# Mutating a nanobody against elongation factor 1-beta

The target is elongation factor 1-beta from the TACK group: MGAILVVYKVFPEDIVEDFEPLKAKIKAILPQASAIEGWGTEDVAFGLKALLVQIRFPEDKMGVVEEFEQALAKIQGVSQAEAFNIRRTSRD

The starting nanobody, numbered sequentially along its chain, is: QLQLVESGGGLVQAGGSMRLSCAASGSASTYINGWHRQAPGKQRELVAAIGKDRTKYDDSVKGRFTISRDNTKNTVYLQMNSLKVEDTAVYYCARLALGGTLRSYWGQGTQVTVSS

The predicted pose of the binder on its target:
Amino acid sequence: MGAILVVYKVFPEDIVEDFEPLKAKIKAILPQASAIEGWGTEDVAFGLKALLVQIRFPEDKMGVVEEFEQALAKIQGVSQAEAFNIRRTSRD
Amino acid sequence: QLQLVESGGGLVQAGGSMRLSCAASGSASTYINGWHRQAPGKQRELVAAIGKDRTKYDDSVKGRFTISRDNTKNTVYLQMNSLKVEDTAVYYCARLALGGTLRSYWGQGTQVTVSS
Repeated sequence: MGAILVVYKVFPEDIVEDFEPLKAKIKAILPQASAIEGWGTEDVAFGLKALLVQIRFPEDKMGVVEEFEQALAKIQGVSQAEAFNIRRTSRD
Repeated sequence: QLQLVESGGGLVQAGGSMRLSCAASGSASTYINGWHRQAPGKQRELVAAIGKDRTKYDDSVKGRFTISRDNTKNTVYLQMNSLKVEDTAVYYCARLALGGTLRSYWGQGTQVTVSS
């Protein structure tokens, strides 16, 4: 079964010292048959860091990526989110 | 167009105090305000930042510098106490606009010189 891998850059609305609450909110909106493959952070500016998350989505389920992206943008404390690395995998 | 104007810099003896001000023209919904400094031959570095509910300070200034703002005057301040010679730099105020394209806006800078 093939998959879609997306890395999201999630920008907070304020300076964040601890990303664990935001990570938990992202886990809570994860669609069926999807998995978080990894986390990271990136310095943005002025002490603001963005949270990076790689999500594995099932290739054969239409709409799950859009569902996740809509929910991600509505998380309290998120200013914006961007997909910036999208790739497909072969079935393994 | 957002413009930022610093004031309050100058010469001060080590151990002294100084207050920098940054007045802004224009408006925006969400900003992180910051002070940066650049000493000769060094890269510009963040000194302090203030968001909606949080502040952040470089370790070298914690306990000595305080960032604050007065939203009624659209002005951000940097109170600098217990100044050291190594605090000598050009100090820039700046804003990071959140949402949309994440744009930064910079003042022209004000010189702070701390003499021994």

All structures and outcomes here are computed predictions that have not been tested experimentally.

1. Consider Leu96Ile, in the nanobody's CDR3 loop. Predicted affinity is about the same as for the starting design, which remains the current lead. Either side chain rests against target Ala45 and Phe46, so this hydrophobic patch seems to accept both shapes. Binder Ile32 loses contact with target Ile15 at no apparent net cost.

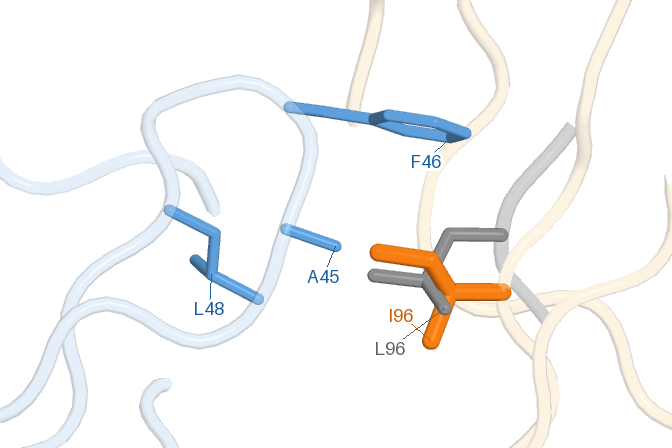
Leu96Ile beside target Ala45, Phe46 and Leu48, with the old side chain in gray, the new one in orange and the target residues in blue. Throughout, dashed lines are the polar contacts of just the one model drawn; the text counts only contacts that most of the models share.

2. In modelled binding, the Asp53Gly/Gly99Asp variant is essentially unchanged, and the current lead stays. In CDR2, Gly53 keeps the backbone hydrogen bond to target Asp14 while removing a negative charge close to it. In CDR3, Asp99 gives up a backbone hydrogen bond to target Ser79. A gain and a loss may cancel, or neither mutation may matter much.

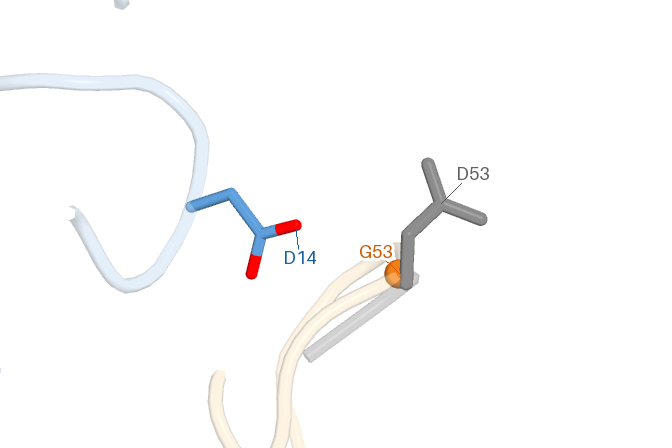
Asp53Gly beside target Asp14.

3. Per the model, binding after Ile32Tyr/Gly51Asn falls far below that of the current lead. Ile32, in CDR1, ordinarily touches target Asp14, Ile15 and Phe46, while Gly51, in CDR2, just grazes the first two. The variant cannot be placed reliably on the target, so its contacts are unknown. Both mutations add bulk, which makes crowding plausible, but neither can be singled out.

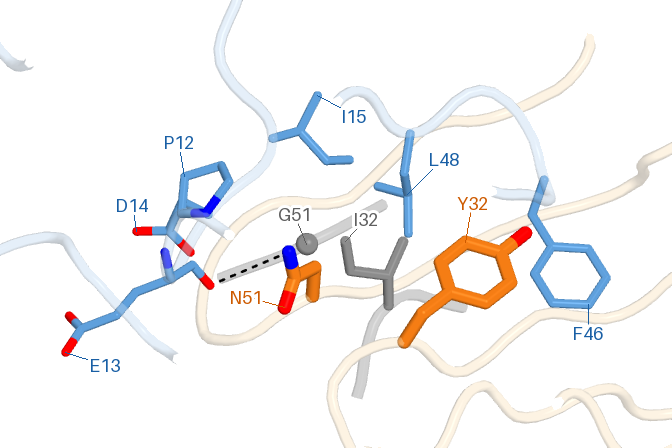
Ile32Tyr/Gly51Asn with target Pro12 through Ile15, Phe46 and Leu48.

4. Take Ser29Arg/Ile32Val, both in CDR1. Predicted affinity rises, and this variant becomes the current lead. Neither serine nor arginine at 29 holds a consistent contact. The smaller Val32 stays against target Phe46 but trades Asp14 and Ile15 for Leu48. Elsewhere, binder Tyr31 settles against target Pro12 and hydrogen bonds to its backbone, and binder Lys52 gains a salt bridge to target Glu13, although binder Leu98 and Ser104 each lose a contact. The loops may sit better overall, but the credit belongs to the pair.

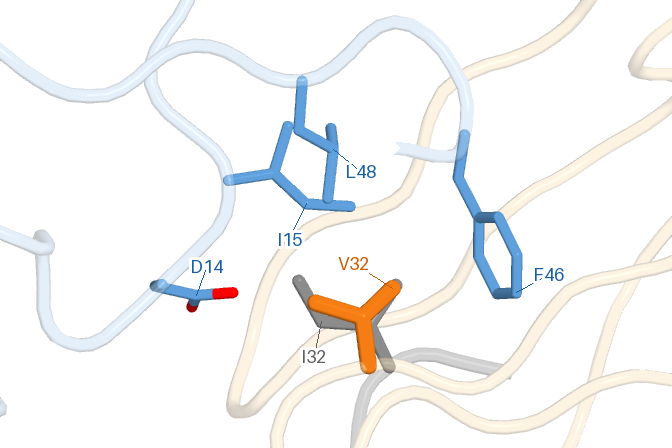
Ile32Val among target Asp14, Ile15, Phe46 and Leu48.

5. The Tyr31Trp variant, another CDR1 change, has improved computed binding and takes over as the current lead. Tryptophan keeps tyrosine's contacts with target Phe11 and Pro12, including the hydrogen bond to the Pro12 backbone, and exchanges Glu13 for Val44 and Leu48. Its larger ring system probably helps by spanning hydrophobic residues from two stretches of the target. New hydrogen bonds also join binder Arg29 to the backbone of target Ser79, and the backbone of binder Gly99 to target Gln80.

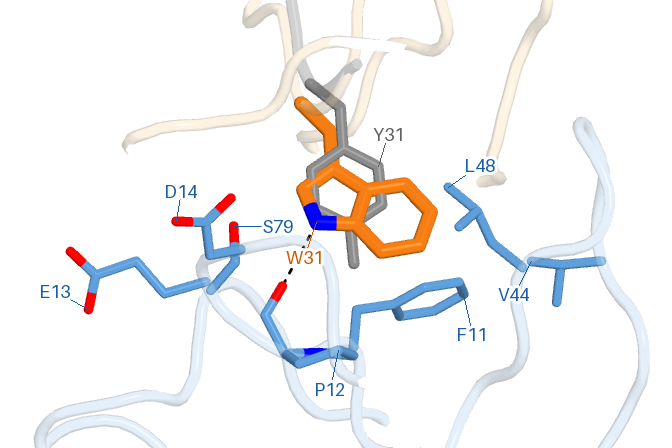
Tyr31Trp with target residues including Phe11, Pro12, Val44 and Leu48.

6. After Lys52Tyr/Lys56Met in CDR2, modelled binding moves sharply downward. Tyr52 retains the packing and backbone hydrogen bond with target Asp14 but cannot replace lysine's salt bridge to Glu13. Met56 lies against target Leu48, whereas lysine touches Ile15 and hydrogen bonds to the Gly47 backbone. Removing two positive charges near an acidic loop is a likely cost, though their shares cannot be separated.

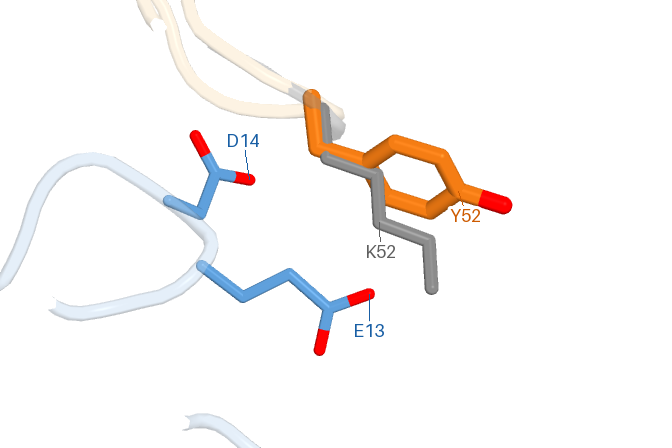
Lys52Tyr beside target Glu13 and Asp14.

7. Consider Asn33Ser/Leu102Met, in CDR1 and CDR3 respectively. Predicted affinity is raised, and both mutations join the current lead. Residue 33 only brushes target Phe46 before and after, and Met102 covers target Phe11 and Val44 just as leucine does. Flexible methionine might fit that hydrophobic surface more comfortably, but the contacts do not explain the gain or show which mutation supplies it.

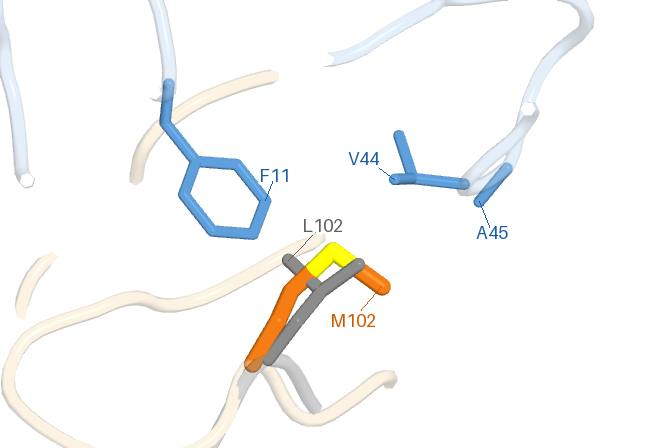
Leu102Met with target Phe11, Val44 and Ala45.

8. The Trp31Val variant is severely impaired in predicted binding. Valine merely grazes target Pro12 and Glu13, giving up tryptophan's broad hydrophobic contact and its hydrogen bond. Binder Arg29 and Lys56 also lose their bonds to the target backbone. Binder Leu96 picks up target Val44 and Leu48, but that is evidently a poor substitute for the large ring.

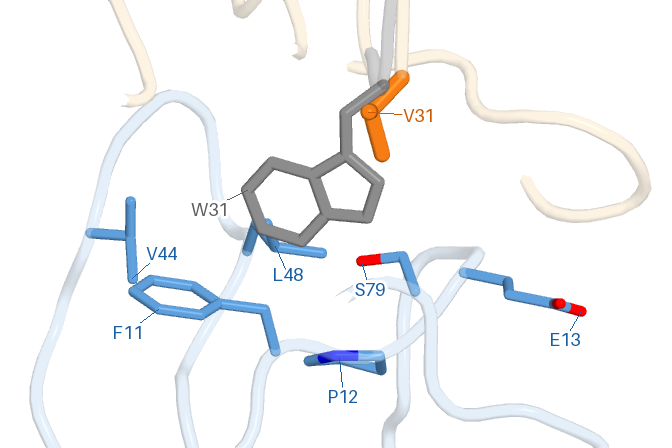
Trp31Val with target residues including Phe11, Pro12, Glu13, Val44 and Leu48.

9. According to the model, Arg29Leu sends binding steeply downward. In the current lead, Arg29 hydrogen bonds to both the backbone and the side chain of target Ser79. Leucine's side chain can form neither bond and finds no lasting contact. As this is the only mutation, it suggests that arginine's reach and polar tip now matter greatly, even though it had no stable partner in variant 4.

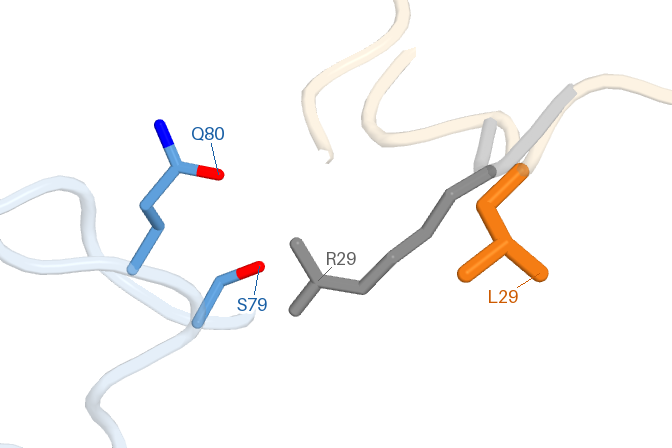
Arg29Leu near target Ser79 and Gln80.

10. Take Trp31Leu/Arg54Ser, spanning CDR1 and CDR2. Expected affinity is much lower than the current lead's. Leu31 touches target Glu13 and Leu48 but lets go of Phe11, Pro12 and Val44, and binder Arg29 loses its bonds to target Ser79. Ser54 keeps the backbone hydrogen bond to target Asp14 and adds one from its side chain, while losing arginine's packing against Asp14 and Ile15. Given variant 8, the missing tryptophan could explain much of the drop.

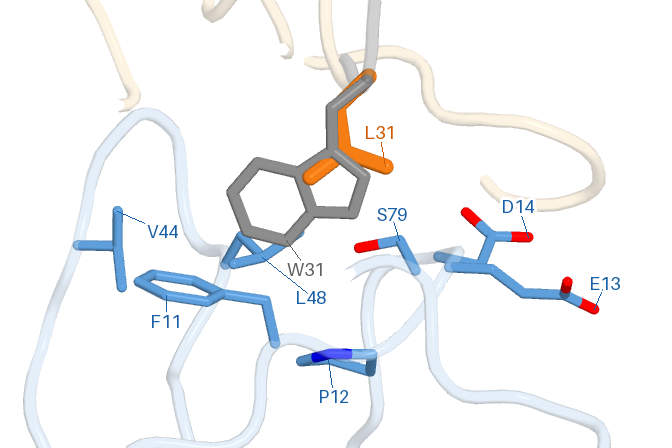
Trp31Leu with target residues including Phe11, Pro12, Glu13, Val44 and Leu48.

11. Computed binding for the Arg29Gln/Trp31Ile variant is greatly weakened. Glutamine is polar but shorter than arginine, and it does not maintain the hydrogen bonds to target Ser79. Ile31 only skims the surface around target Pro12 and Leu48, where tryptophan fits closely. Both positions are sensitive when mutated alone, so both probably contribute.

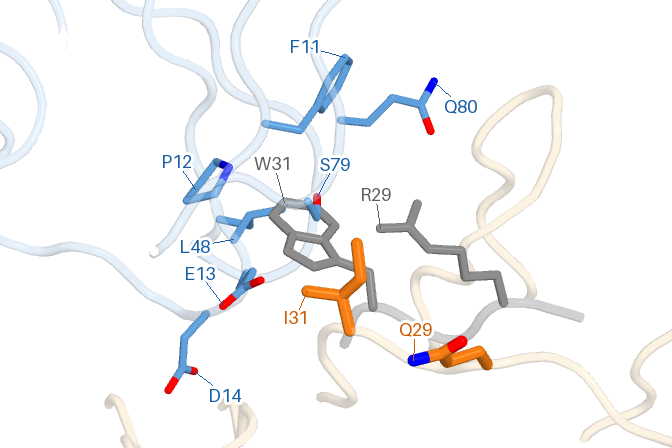
Arg29Gln/Trp31Ile with target residues including Phe11, Pro12, Leu48, Ser79 and Gln80.

12. Consider Arg29Thr/Val32Leu. Relative to the current lead, predicted affinity is lowered by a wide margin. The short Thr29 loses the hydrogen bonds to target Ser79, and Leu32 keeps target Phe46 but loses Leu48. Trp106, in the binder's framework, also comes away from Phe46. Losing arginine could be enough to explain this, leaving the effect of Leu32 uncertain.

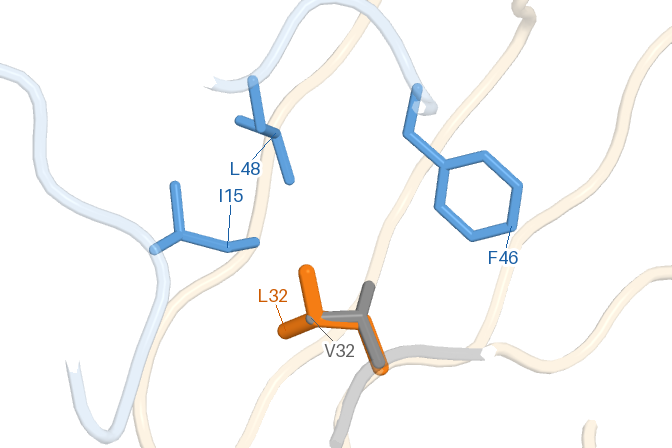
Val32Leu among target Ile15, Phe46 and Leu48.

13. With Val32Thr/Gly51Arg, modelled binding moves far downward, and no trustworthy bound arrangement emerges. Threonine puts a hydroxyl where valine meets the hydrophobic target residues Phe46 and Leu48. Arginine adds a long side chain where glycine lies at the edge of target Asp14 and Ile15. As in variant 3, position 51 may lack room, but both variants also alter position 32.

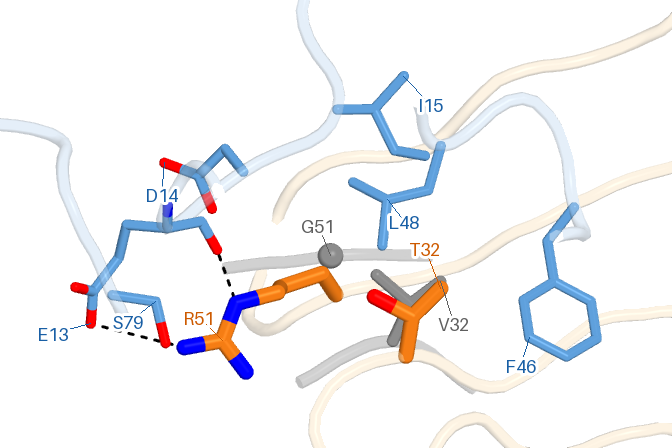
Val32Thr/Gly51Arg with target residues including Asp14, Ile15, Phe46 and Leu48.

14. The Asp53Gly/Lys56Leu variant is predicted to bind much more weakly. Gly53 again preserves the backbone bond to target Asp14 while removing a like charge. Leu56 cannot make lysine's hydrogen bond to the backbone of target Gly47 and has only glancing contact with nearby hydrophobic residues. Since Asp53Gly also appears in the neutral variant 2, suspicion falls mainly on Lys56Leu.

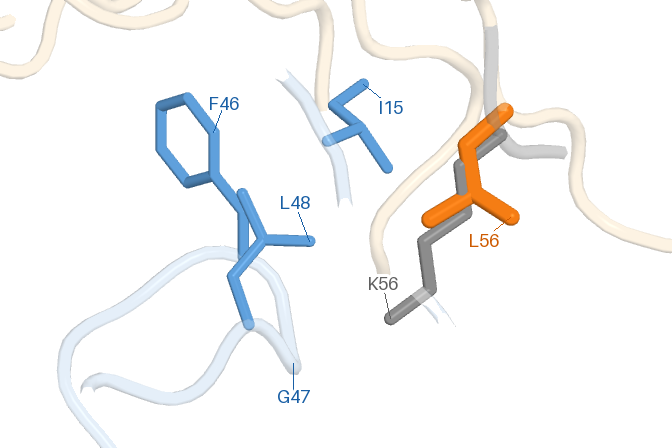
Lys56Leu near target Ile15, Phe46, Gly47 and Leu48.

15. Per the model, binding after Gly99Arg/Gly100Arg in CDR3 drops heavily. Both glycines hydrogen bond through their backbones to target Gln80. The arginines lose those bonds, and Arg100 comes near target Glu82 without forming a salt bridge. Glycine allows backbone shapes that other residues resist, and this loop may need that freedom at one or both positions.

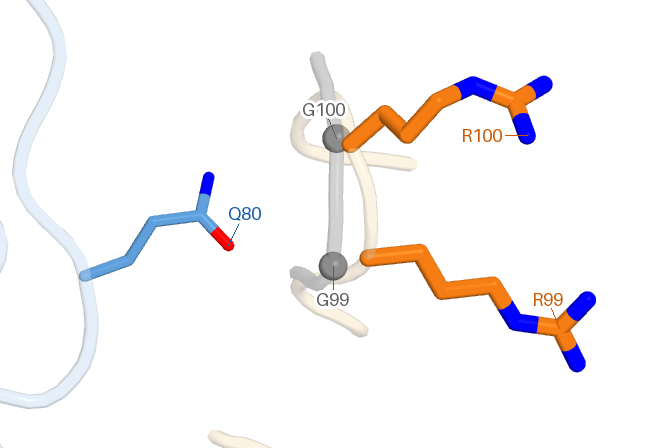
Gly99Arg/Gly100Arg beside target Gln80.

16. Take Trp31Ile/Ala49Tyr, in CDR1 and CDR2. Computed affinity is far below the current lead's. Tyr49 lies against target Ile15, Phe46 and Gly47, a surface alanine hardly reaches. Ile31, however, trades tryptophan's contacts for target Glu13 alone, and binder Lys56 loses its bond to target Gly47. Whatever the tyrosine contributes, it does not appear to make up for the tryptophan.

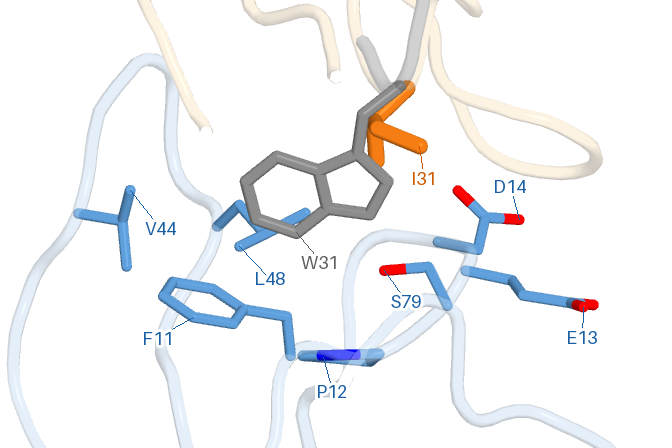
Trp31Ile with target residues including Phe11, Pro12, Glu13, Val44 and Leu48.

17. In predicted binding, the CDR3 variant Arg95Tyr is impaired, though less severely than the preceding one. Arginine has only marginal contact with target Phe46, and tyrosine has no consistent target contact. Nearby, binder Trp106 loses Phe46, while binder His36 and Ala49 gain contacts with it. The effect may be indirect, as these mixed changes offer no clear explanation.

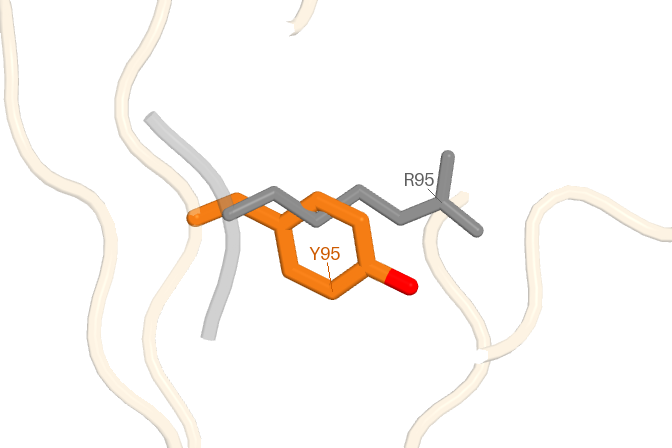
Arg95Tyr, with no target residue close enough to be drawn.

18. After Lys56His/Leu98Met, in CDR2 and CDR3, modelled binding moves strongly downward. Met98 preserves leucine's contacts with target Phe11 and Gln80, but the shorter His56 loses the hydrogen bond to target Gly47. Binder Arg29 also releases target Ser79. Position 56 is the likelier cause, consistent with variants 6 and 14, although it is never mutated alone.

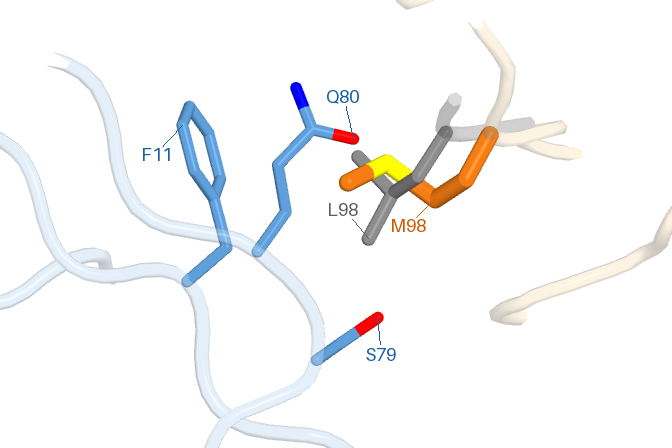
Leu98Met with target Phe11, Ser79 and Gln80.

The best design overall is variant 7, which carries Ser29Arg/Tyr31Trp/Ile32Val/Asn33Ser/Leu102Met. It is predicted to bind far better than the starting nanobody, and its interface is modelled with confidence.

Its sequence is: QLQLVESGGGLVQAGGSMRLSCAASGSARTWVSGWHRQAPGKQRELVAAIGKDRTKYDDSVKGRFTISRDNTKNTVYLQMNSLKVEDTAVYYCARLALGGTMRSYWGQGTQVTVSS

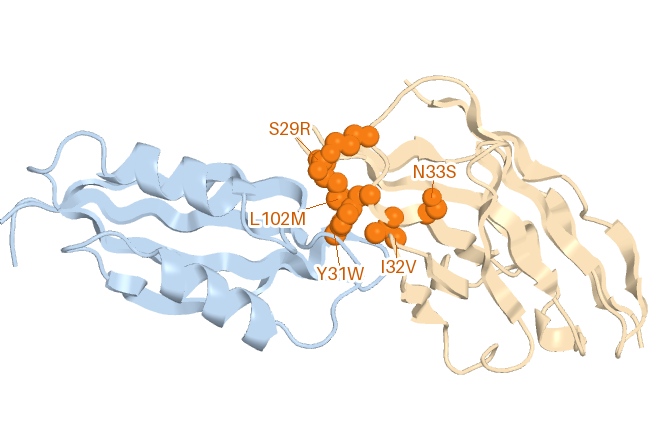
The whole final complex, with the target in pale blue, the binder in pale orange and the side chains that differ from the start as orange spheres.

Against this target, the predictions favor a hydrophobic center with well-placed polar contacts around it. The clearest preferences, each backed by a single mutation, are tryptophan at binder position 31, spanning target Phe11, Pro12, Val44 and Leu48, and arginine at 29, hydrogen bonding to target Ser79. Target Phe46 is surrounded by binder Val32, His36, Leu46, Ala94, Leu96 and Trp106, while binder Leu98 and Met102 cover target Phe11. Isoleucine is tolerated at 96 in the starting design, and Val32, Ser33 and Met102 are supported only as parts of paired mutations.

Around that center, paired mutations point to lysine at 52 for a salt bridge to target Glu13, lysine at 56 for a hydrogen bond to the target Gly47 backbone, and glycines at 99 and 100 for backbone bonds to target Gln80. The backbone of binder residues 52 to 54 holds target Asp14. The predictions argue against smaller aliphatic residues at 31, shorter or nonpolar replacements for Arg29 and Lys56, tyrosine at 95 and, more tentatively, added bulk at 51.